The target is the RNA-binding protein KhpA.

Target sequence: MIADFVAQFAKLIASYPDDVRVEVKEGDETAEILLYANQSDIGKLIGKEGKMIGAIKTVISGCKAKDGMSYRINVEAIK

Starting nanobody (VHH), numbered sequentially along its chain: DVQLVESGGGLVQPGGSLRLSCAASGRTSSIGVMGWFRQAPGKEREFIGAILLKLDVIYYALSEKGRFTISRDNSKNTLYLQMNSLRPEDTAVYYCAAGREDTVDESEFLYWGQGTLVTVSS

Predicted starting complex, target first:
């Protein structure tokens, strides 16, 4: 669910949407969201002053209030 | 101003692991991004990855492919680089750098440590 949202959001921003992949690694009270994208899209996904990645975090912070999980986003270029 | 001091470098065999540390001191409240770079002899400085401290977002350059992991301790003044499956081509001086959070632009890294040497050799 969160992975689908993050992937769909990133694909709307990316110049190479087919390179977007999202994985979630869940722990006890924390989850790590691994956002993979084309190297040329990393800057767009972060956004100026972090505004774009900050918007994604704001949305998934609502999931923390609902399910008690803390989320961390890692962004990694795949090519 | 901000001072950055790297430690943890040394000689390691291929396939081994090292954990580098970067201690930040001084006016650390102005830091929004911290990251790792490296420079091998005769090569241009290479970006490894960074953390956006306020957002708690980590991003990595393509060339590392999951061998390197960035983390920080609970004090938030120390940045770590865990390097696994080390190869001779990882031999370089590793630098900690810091700047204000703005973009992923390399020019935003204003403060630099002196570097710590990592040598990967059998």
């Amino acid at each position: 669910m969160i992975a689908d949202f993050v992937a769909q959001f990133a694909k709307l921003i990316a110049s190479y949407p087919d390179d977007v992949r999202v994985e979630v690694k869940e722990g006890d009270e924390t989850a790590e969201i691994l956002l993979y994208a084309n190297q040329s899209d990393i800057g767009k996904l972060i956004g100026k002053e972090g505004k774009m990645i900050g918007a994604i975090k704001t949305v998934i912070s609502g999931c923390k209030a609902k399910d008690g999980m803390s989320y961390r986003i890692n962004v990694e270029a795949i090519k | 101003d901000v001072q950055l001091v790297e430690s943890g470098g040394g000689l390691v065999q291929p396939g081994g692991s090292l954990r580098l540390s970067c201690a930040a001191s001084g006016r650390t409240s102005s830091i929004g991004v911290m990251g790792w770079f490296r420079q091998a002899p005769g090569k241009e400085r290479e970006f490894i990855g960074a953390i956006l401290l306020k957002l708690d977002v980590i991003y990595y350059a393509l060339s590392e492919k999951g061998r390197f992991t960035i983390s920080r301790d609970n004090s938030k003044n120390t940045l770590y680089l865990q390097m696994n499956s080390l190869r001779p081509e990882d031999t370089a001086v590793y630098y900690c750098a810091a700047g204000r959070e703005d973009t992923v632009d390399e020019s935003e890294f204003l403060y630099w440590g002196q570097g710590t040497l990592v040598t990967v050799s059998s």

Every structure and binding outcome here comes from computational prediction, not measurement.

## Step 1: Y59L and D102N

In the starting nanobody, the first parent sequence, Tyr59 of CDR2 rests against target Val75. Asp102 of CDR3 lies against target Glu49 and forms backbone hydrogen bonds with it and Gly50. Introducing Y59L and D102N is predicted to lower binding, so both are dropped. No reliable bound structure emerges. Losing the aromatic ring may cost packing, but this pair cannot separate the two effects.

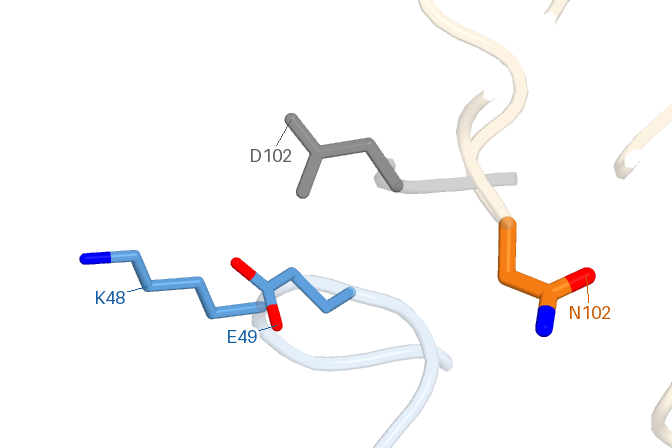
D102N near target Lys48 and Glu49, with the old side chain gray, the new one orange and target residues blue. Dashes in these pictures mark polar contacts in a single prediction; the description keeps to bonds found in a majority of the models.

## Step 2: L52I and L55F

In CDR2, Leu52 touches target Ile46, while Leu55 covers target Gly50 and Gly54 and makes a backbone hydrogen bond to Lys57. With L52I and L55F, the nanobody is expected to bind more weakly than the parent sequence, which stays. Its placement on the target is uncertain. Both mutations remain hydrophobic, so altered shape is a plausible cause.

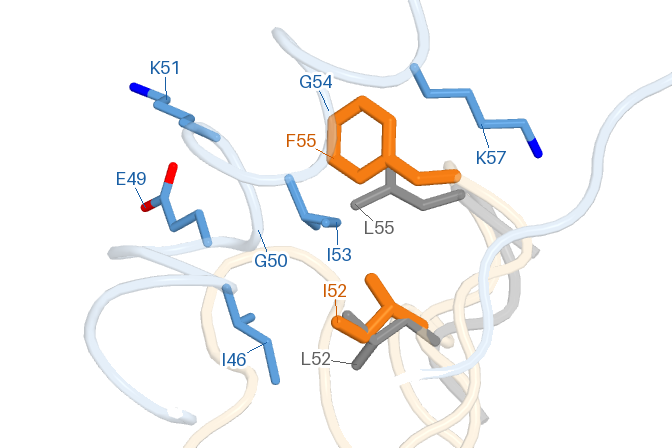
L52I and L55F with target residues including Ile46, Gly50, Gly54 and Lys57.

## Step 3: L55E

L55E puts a negative charge in place of the leucine over target Gly50 and Gly54. The modelled interface is about as stable as before, and the parent sequence keeps leucine. Glu55 leans on target Ile53 and retains the backbone bond to Lys57. Binder Ile58 gains a backbone hydrogen bond to target Asn74, while binder Asp102 loses its bond to target Glu49. These changes may roughly cancel.

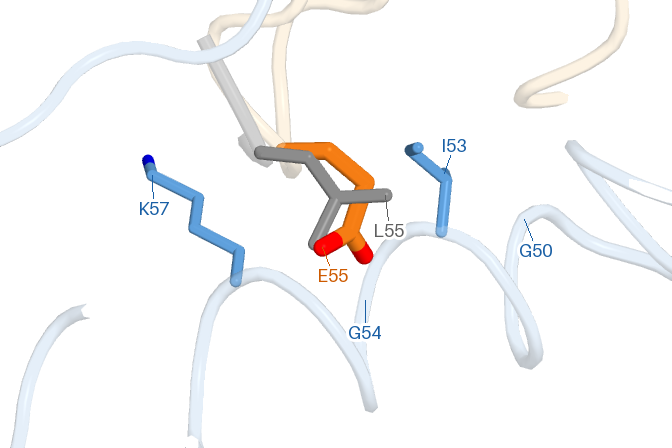
L55E beside target Gly50, Ile53, Gly54 and Lys57.

## Step 4: V57W

Val57 of CDR2 sits against Ile53 on a target helix, and V57W swaps its small side chain for an indole. The predicted binding verdict is much worse, and valine stays. The variant has no dependable bound position, possibly because the ring cannot fit without displacing the neighboring binder backbone from the target strand it pairs with.

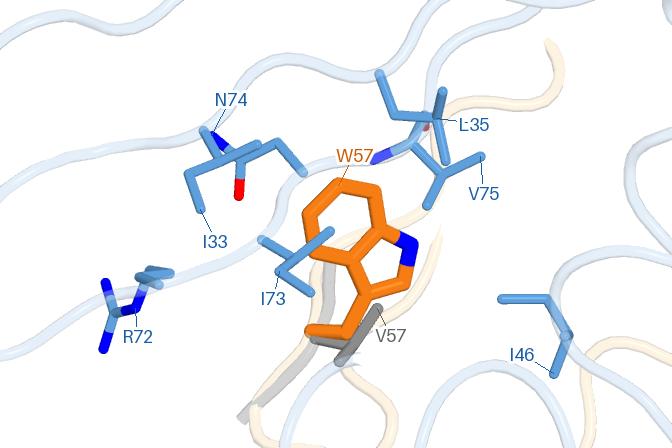
V57W laid onto the parent's pose, with target residues including Ile33, Leu35, Ile46, Ile73 and Val75.

## Step 5: V57Y

V57Y replaces the same valine, against target Ile53, with a single ring bearing a hydroxyl. Introducing it is predicted to lower binding sharply, and it is discarded. Again the complex cannot be modelled with confidence. Together with tryptophan, this suggests that the site has little room for an aromatic side chain.

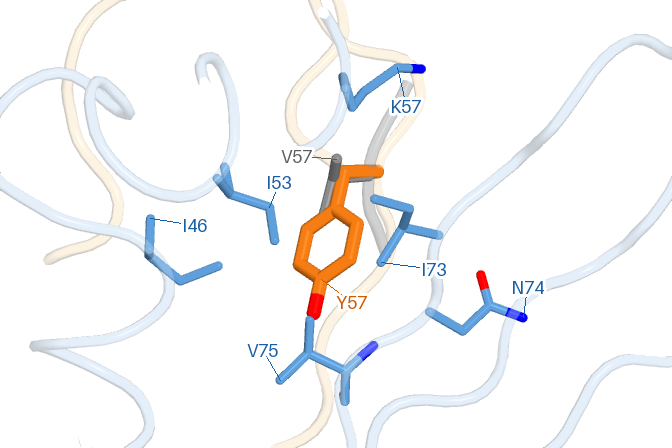
V57Y laid onto the parent's pose, with target residues including Ile46, Ile53, Lys57 and Val75.

## Step 6: E101H and T103S

Neither Glu101 nor Thr103 of CDR3 touches the target consistently. With E101H and T103S, the nanobody is expected to bind more strongly, and it becomes the parent sequence.

The new residues make no lasting contact either. Elsewhere, binder Ile58 settles against target Asn74 and binder Tyr59 reaches target Ala77, while binder Asp102 loses its backbone bond to target Glu49. Removing a negative charge near Glu49 may help, but the contacts offer no direct explanation, and neither mutation can take sole credit.

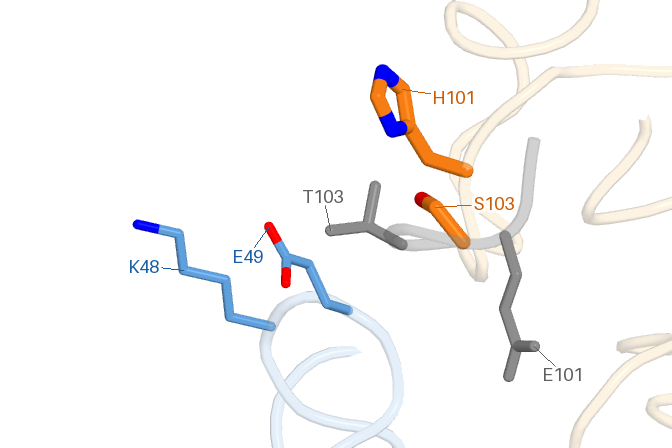
E101H and T103S near target Lys48 and Glu49.

## Step 7: D102F

Binder Asp102 now lies against target Glu49 and bonds to the backbone of Gly50. D102F makes it large and nonpolar. The modelled interface is less stable, so the mutation is dropped. Phe102 contacts target Ile46 instead. Binder Tyr59 also shifts from target Ala77 to Ile46, and framework Leu62 meets target Ala77 and Ile78. The added hydrophobic contact apparently does not repay the lost hold on the target loop.

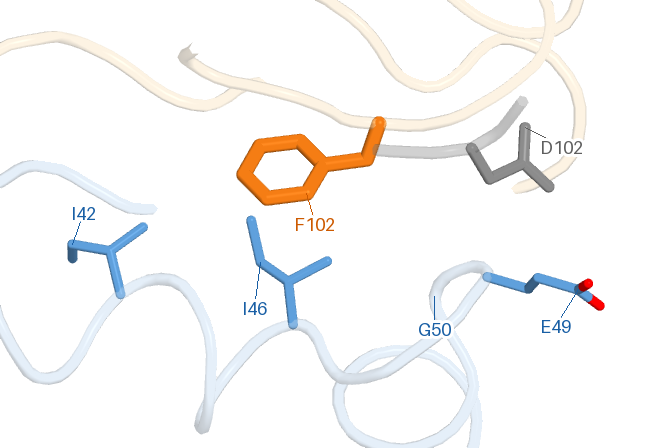
D102F with target Ile42, Ile46, Glu49 and Gly50.

## Step 8: L55M and D56Y

In CDR2, Leu55 touches target Gly50, and Asp56 forms a salt bridge with target Arg72. For L55M with D56Y, the computed binding verdict is worse, and neither is kept. Met55 contacts target Gly50 and Ile53 and preserves the backbone bond to Lys57, but Tyr56 only grazes target Lys57 and Ile73. Binder His101 gains a hydrogen bond to target Glu49. The missing salt bridge is a likely cost, although methionine may contribute.

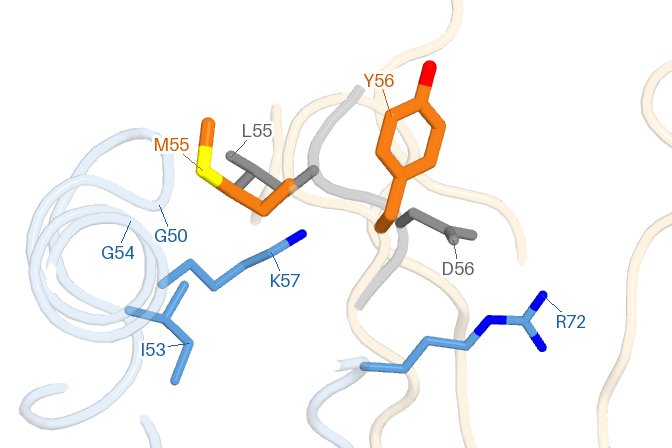
L55M and D56Y with target Gly50, Ile53, Gly54, Lys57 and Arg72.

## Step 9: D102Q

D102Q exchanges the CDR3 aspartate beside target Glu49 and Gly50 for a longer, neutral amide. Introducing it is predicted to raise binding, and it joins the parent sequence. Gln102 keeps the aspartate's contacts and adds a backbone hydrogen bond to target Glu49, which also bonds to binder His101. Relieving repulsion between neighboring carboxylates plausibly lets CDR3 sit better against this loop.

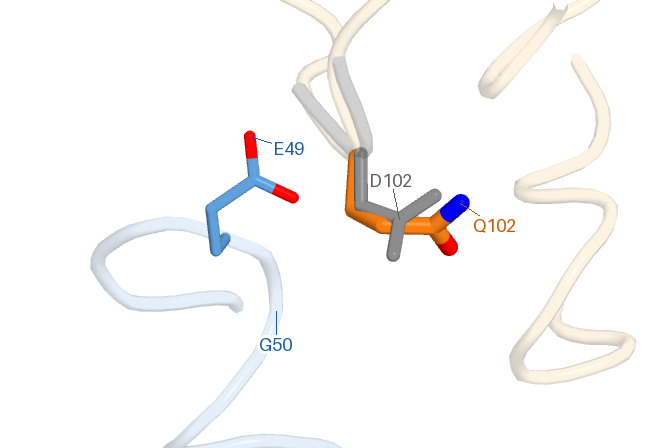
D102Q beside target Glu49 and Gly50.

## Step 10: H101R

Binder His101 touches and hydrogen bonds to target Glu49, and H101R places a full positive charge there. This variant is expected to bind about as strongly as the parent sequence, so histidine stays. Arg101 forms a salt bridge with target Glu49. The cost of desolvating and ordering a long side chain may offset the attraction.

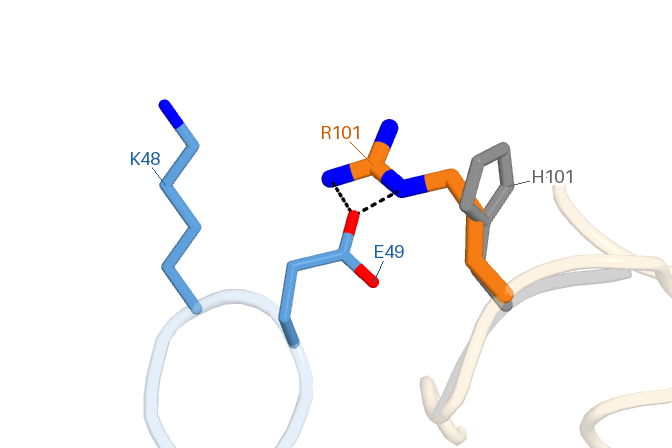
H101R near target Lys48 and Glu49.

## Step 11: Y59L

Binder Tyr59 now spans target Ile42, Val75 and Ala77, and Y59L is made on its own. The modelled interface is far less stable, and tyrosine is retained. Leu59 still reaches target Ile42 and Val75 but not Ala77. The broad ring probably covers this hydrophobic patch more completely, which also fits the result of step 1.

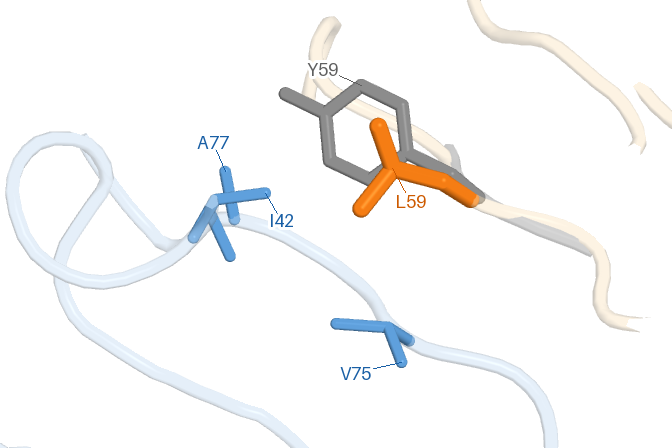
Y59L with target Ile42, Val75 and Ala77.

## Step 12: V57L and H101W

Binder Val57 rests on target Ile53 and Lys57, while binder His101 bonds to target Glu49. For V57L with H101W, the predicted binding verdict is worse, and the parent sequence stands. Leu57 contacts target Ile53, Ile73 and Val75. Trp101 merely brushes target Glu49, and binder Gln102 loses its backbone bond to target Gly50. Extra bulk at either position could be responsible.

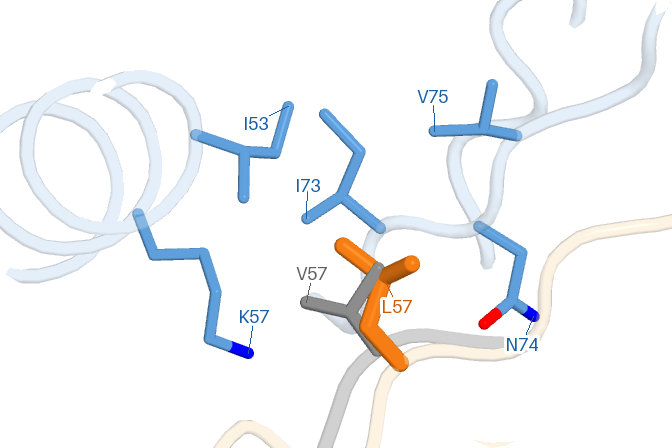
V57L with target Ile53, Lys57, Ile73, Asn74 and Val75.

## Step 13: H101K

H101K replaces the histidine bonded to target Glu49 with a flexible, positively charged side chain. Introducing it is predicted to leave binding about the same, and it is not adopted. Lys101 lies against target Glu49 without a hydrogen bond or salt bridge. Since histidine, arginine and lysine fare alike, no particular side-chain bond seems essential here.

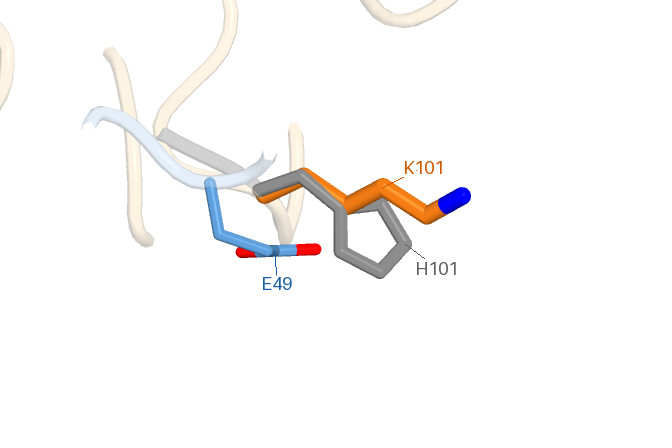
H101K beside target Glu49.

## Step 14: Q102T

Binder Gln102 touches target Glu49 and makes backbone hydrogen bonds to it and Gly50. With the shorter, branched side chain of Q102T, the nanobody is expected to bind more strongly, and it becomes the parent sequence. Thr102 makes the same contacts, and binder Leu55 regains target Gly54. Threonine may steady the CDR3 backbone, but its own contacts do not explain the gain.

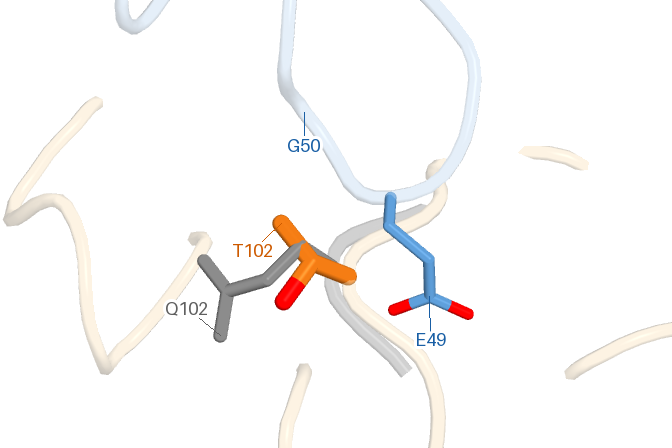
Q102T beside target Glu49 and Gly50.

## Step 15: L55M and Y59T

Binder Leu55 covers target Gly50 and Gly54, and binder Tyr59 covers target Ile42, Val75 and Ala77. After L55M and Y59T, the modelled interface is much less stable, so both are dropped. Met55 moves to target Ile53, Thr59 reaches only target Val75, and binder Thr102 loses its hydrogen bonds to target Glu49 and Gly50. Step 11 makes the lost ring a likely cause, though methionine's share is unknown.

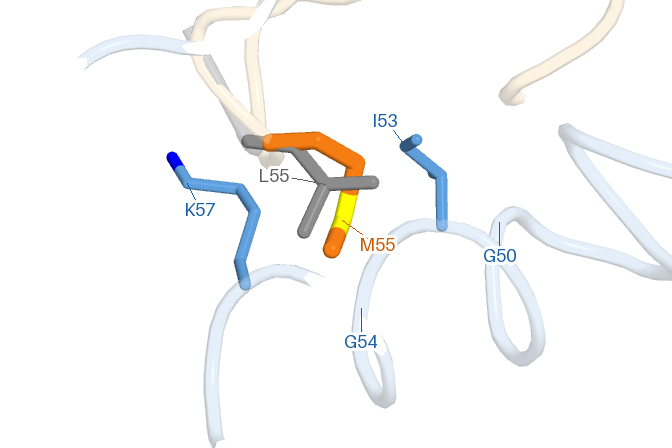
L55M with target Gly50, Ile53, Gly54 and Lys57.

## Step 16: I58K

Ile58 of CDR2 lies against target Asn74 and makes backbone hydrogen bonds to it and Val75. For I58K, the computed binding verdict is essentially steady, and isoleucine stays. Lys58 preserves all these contacts, and binder Val57 additionally touches target Ile73. This position seems to work mainly through its backbone, which would explain its tolerance of a charge.

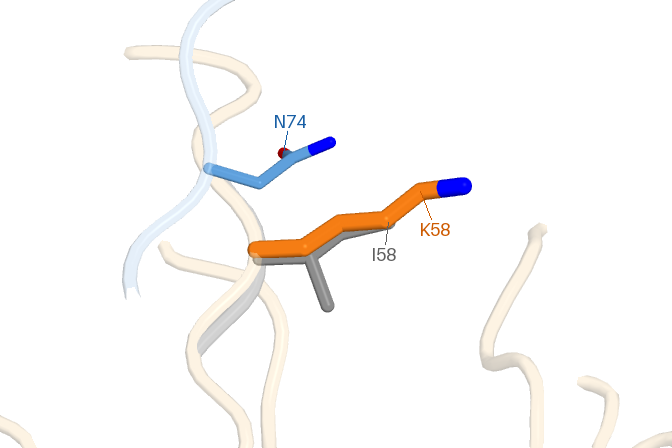
I58K beside target Asn74.

## Step 17: L52F and L55D

L52F enlarges the CDR2 leucine on target Ile46, and L55D puts a short acid in place of the leucine over target Gly50 and Gly54. Introducing both is predicted to lower binding greatly, and neither is kept. No trustworthy bound arrangement is found. The ring may crowd the interface, or aspartate may hold its charge closer to the target helix than the tolerated glutamate does.

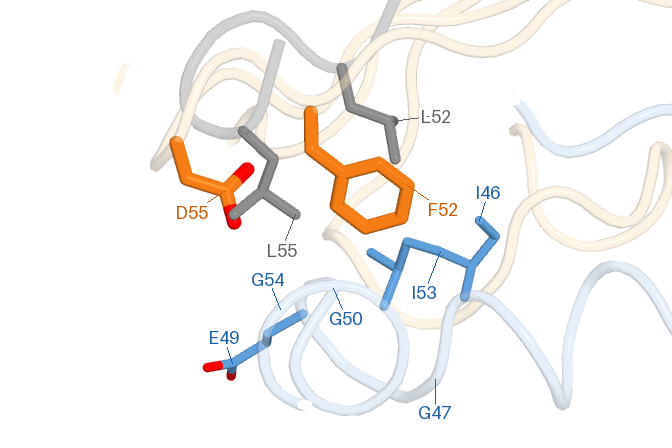
L52F and L55D with target residues including Ile46, Gly50, Ile53 and Gly54.

## What KhpA wants from a binder

The best design is the parent sequence from step 14, carrying E101H, D102T and T103S relative to the start. Its interface is modelled with confidence, and its predicted binding is far better than that of the starting nanobody.

Final sequence: DVQLVESGGGLVQPGGSLRLSCAASGRTSSIGVMGWFRQAPGKEREFIGAILLKLDVIYYALSEKGRFTISRDNSKNTLYLQMNSLRPEDTAVYYCAAGRHTSVDESEFLYWGQGTLVTVSS

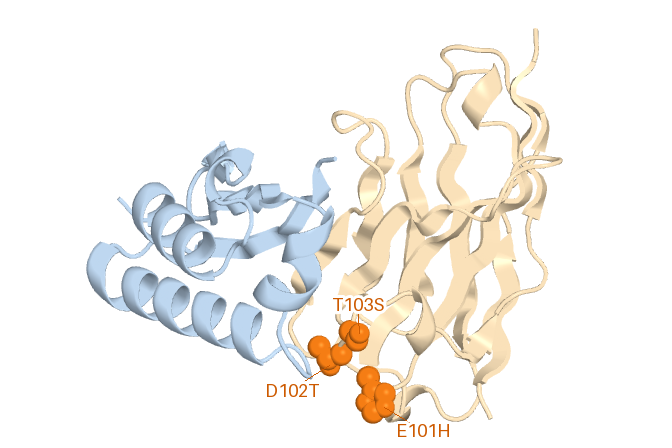
The whole final complex, with the target pale blue, the binder pale orange and the side chains that differ from the start as orange spheres.

The predictions favor a binder that pairs its backbone with the target strand, through Ile58 and framework Tyr60, along target Asn74, Val75 and Ala77. Framework Ser63 adds a hydrogen bond to target Glu76. The clearest side-chain preferences are a compact valine at binder position 57, against target Ile53, and a broad tyrosine at 59, over target Ile42, Val75 and Ala77. Binder Leu52 on target Ile46 and binder Asp56 opposite target Arg72 also look worth keeping, although they are changed only in paired mutations. Binder position 55 accepts leucine or glutamate, and 58 accepts isoleucine or lysine.

In CDR3, where Val104 rests on target Ile46, the predictions favor having no acid facing target Glu49. Position 102 does best with a neutral polar residue that keeps the backbone bonds to the target loop, with threonine ahead of glutamine. Histidine, arginine and lysine serve about equally at 101, alongside Ser103. The changes to avoid, by these predictions, are aromatic bulk at 57 or 102 and a smaller side chain in place of the ring at 59.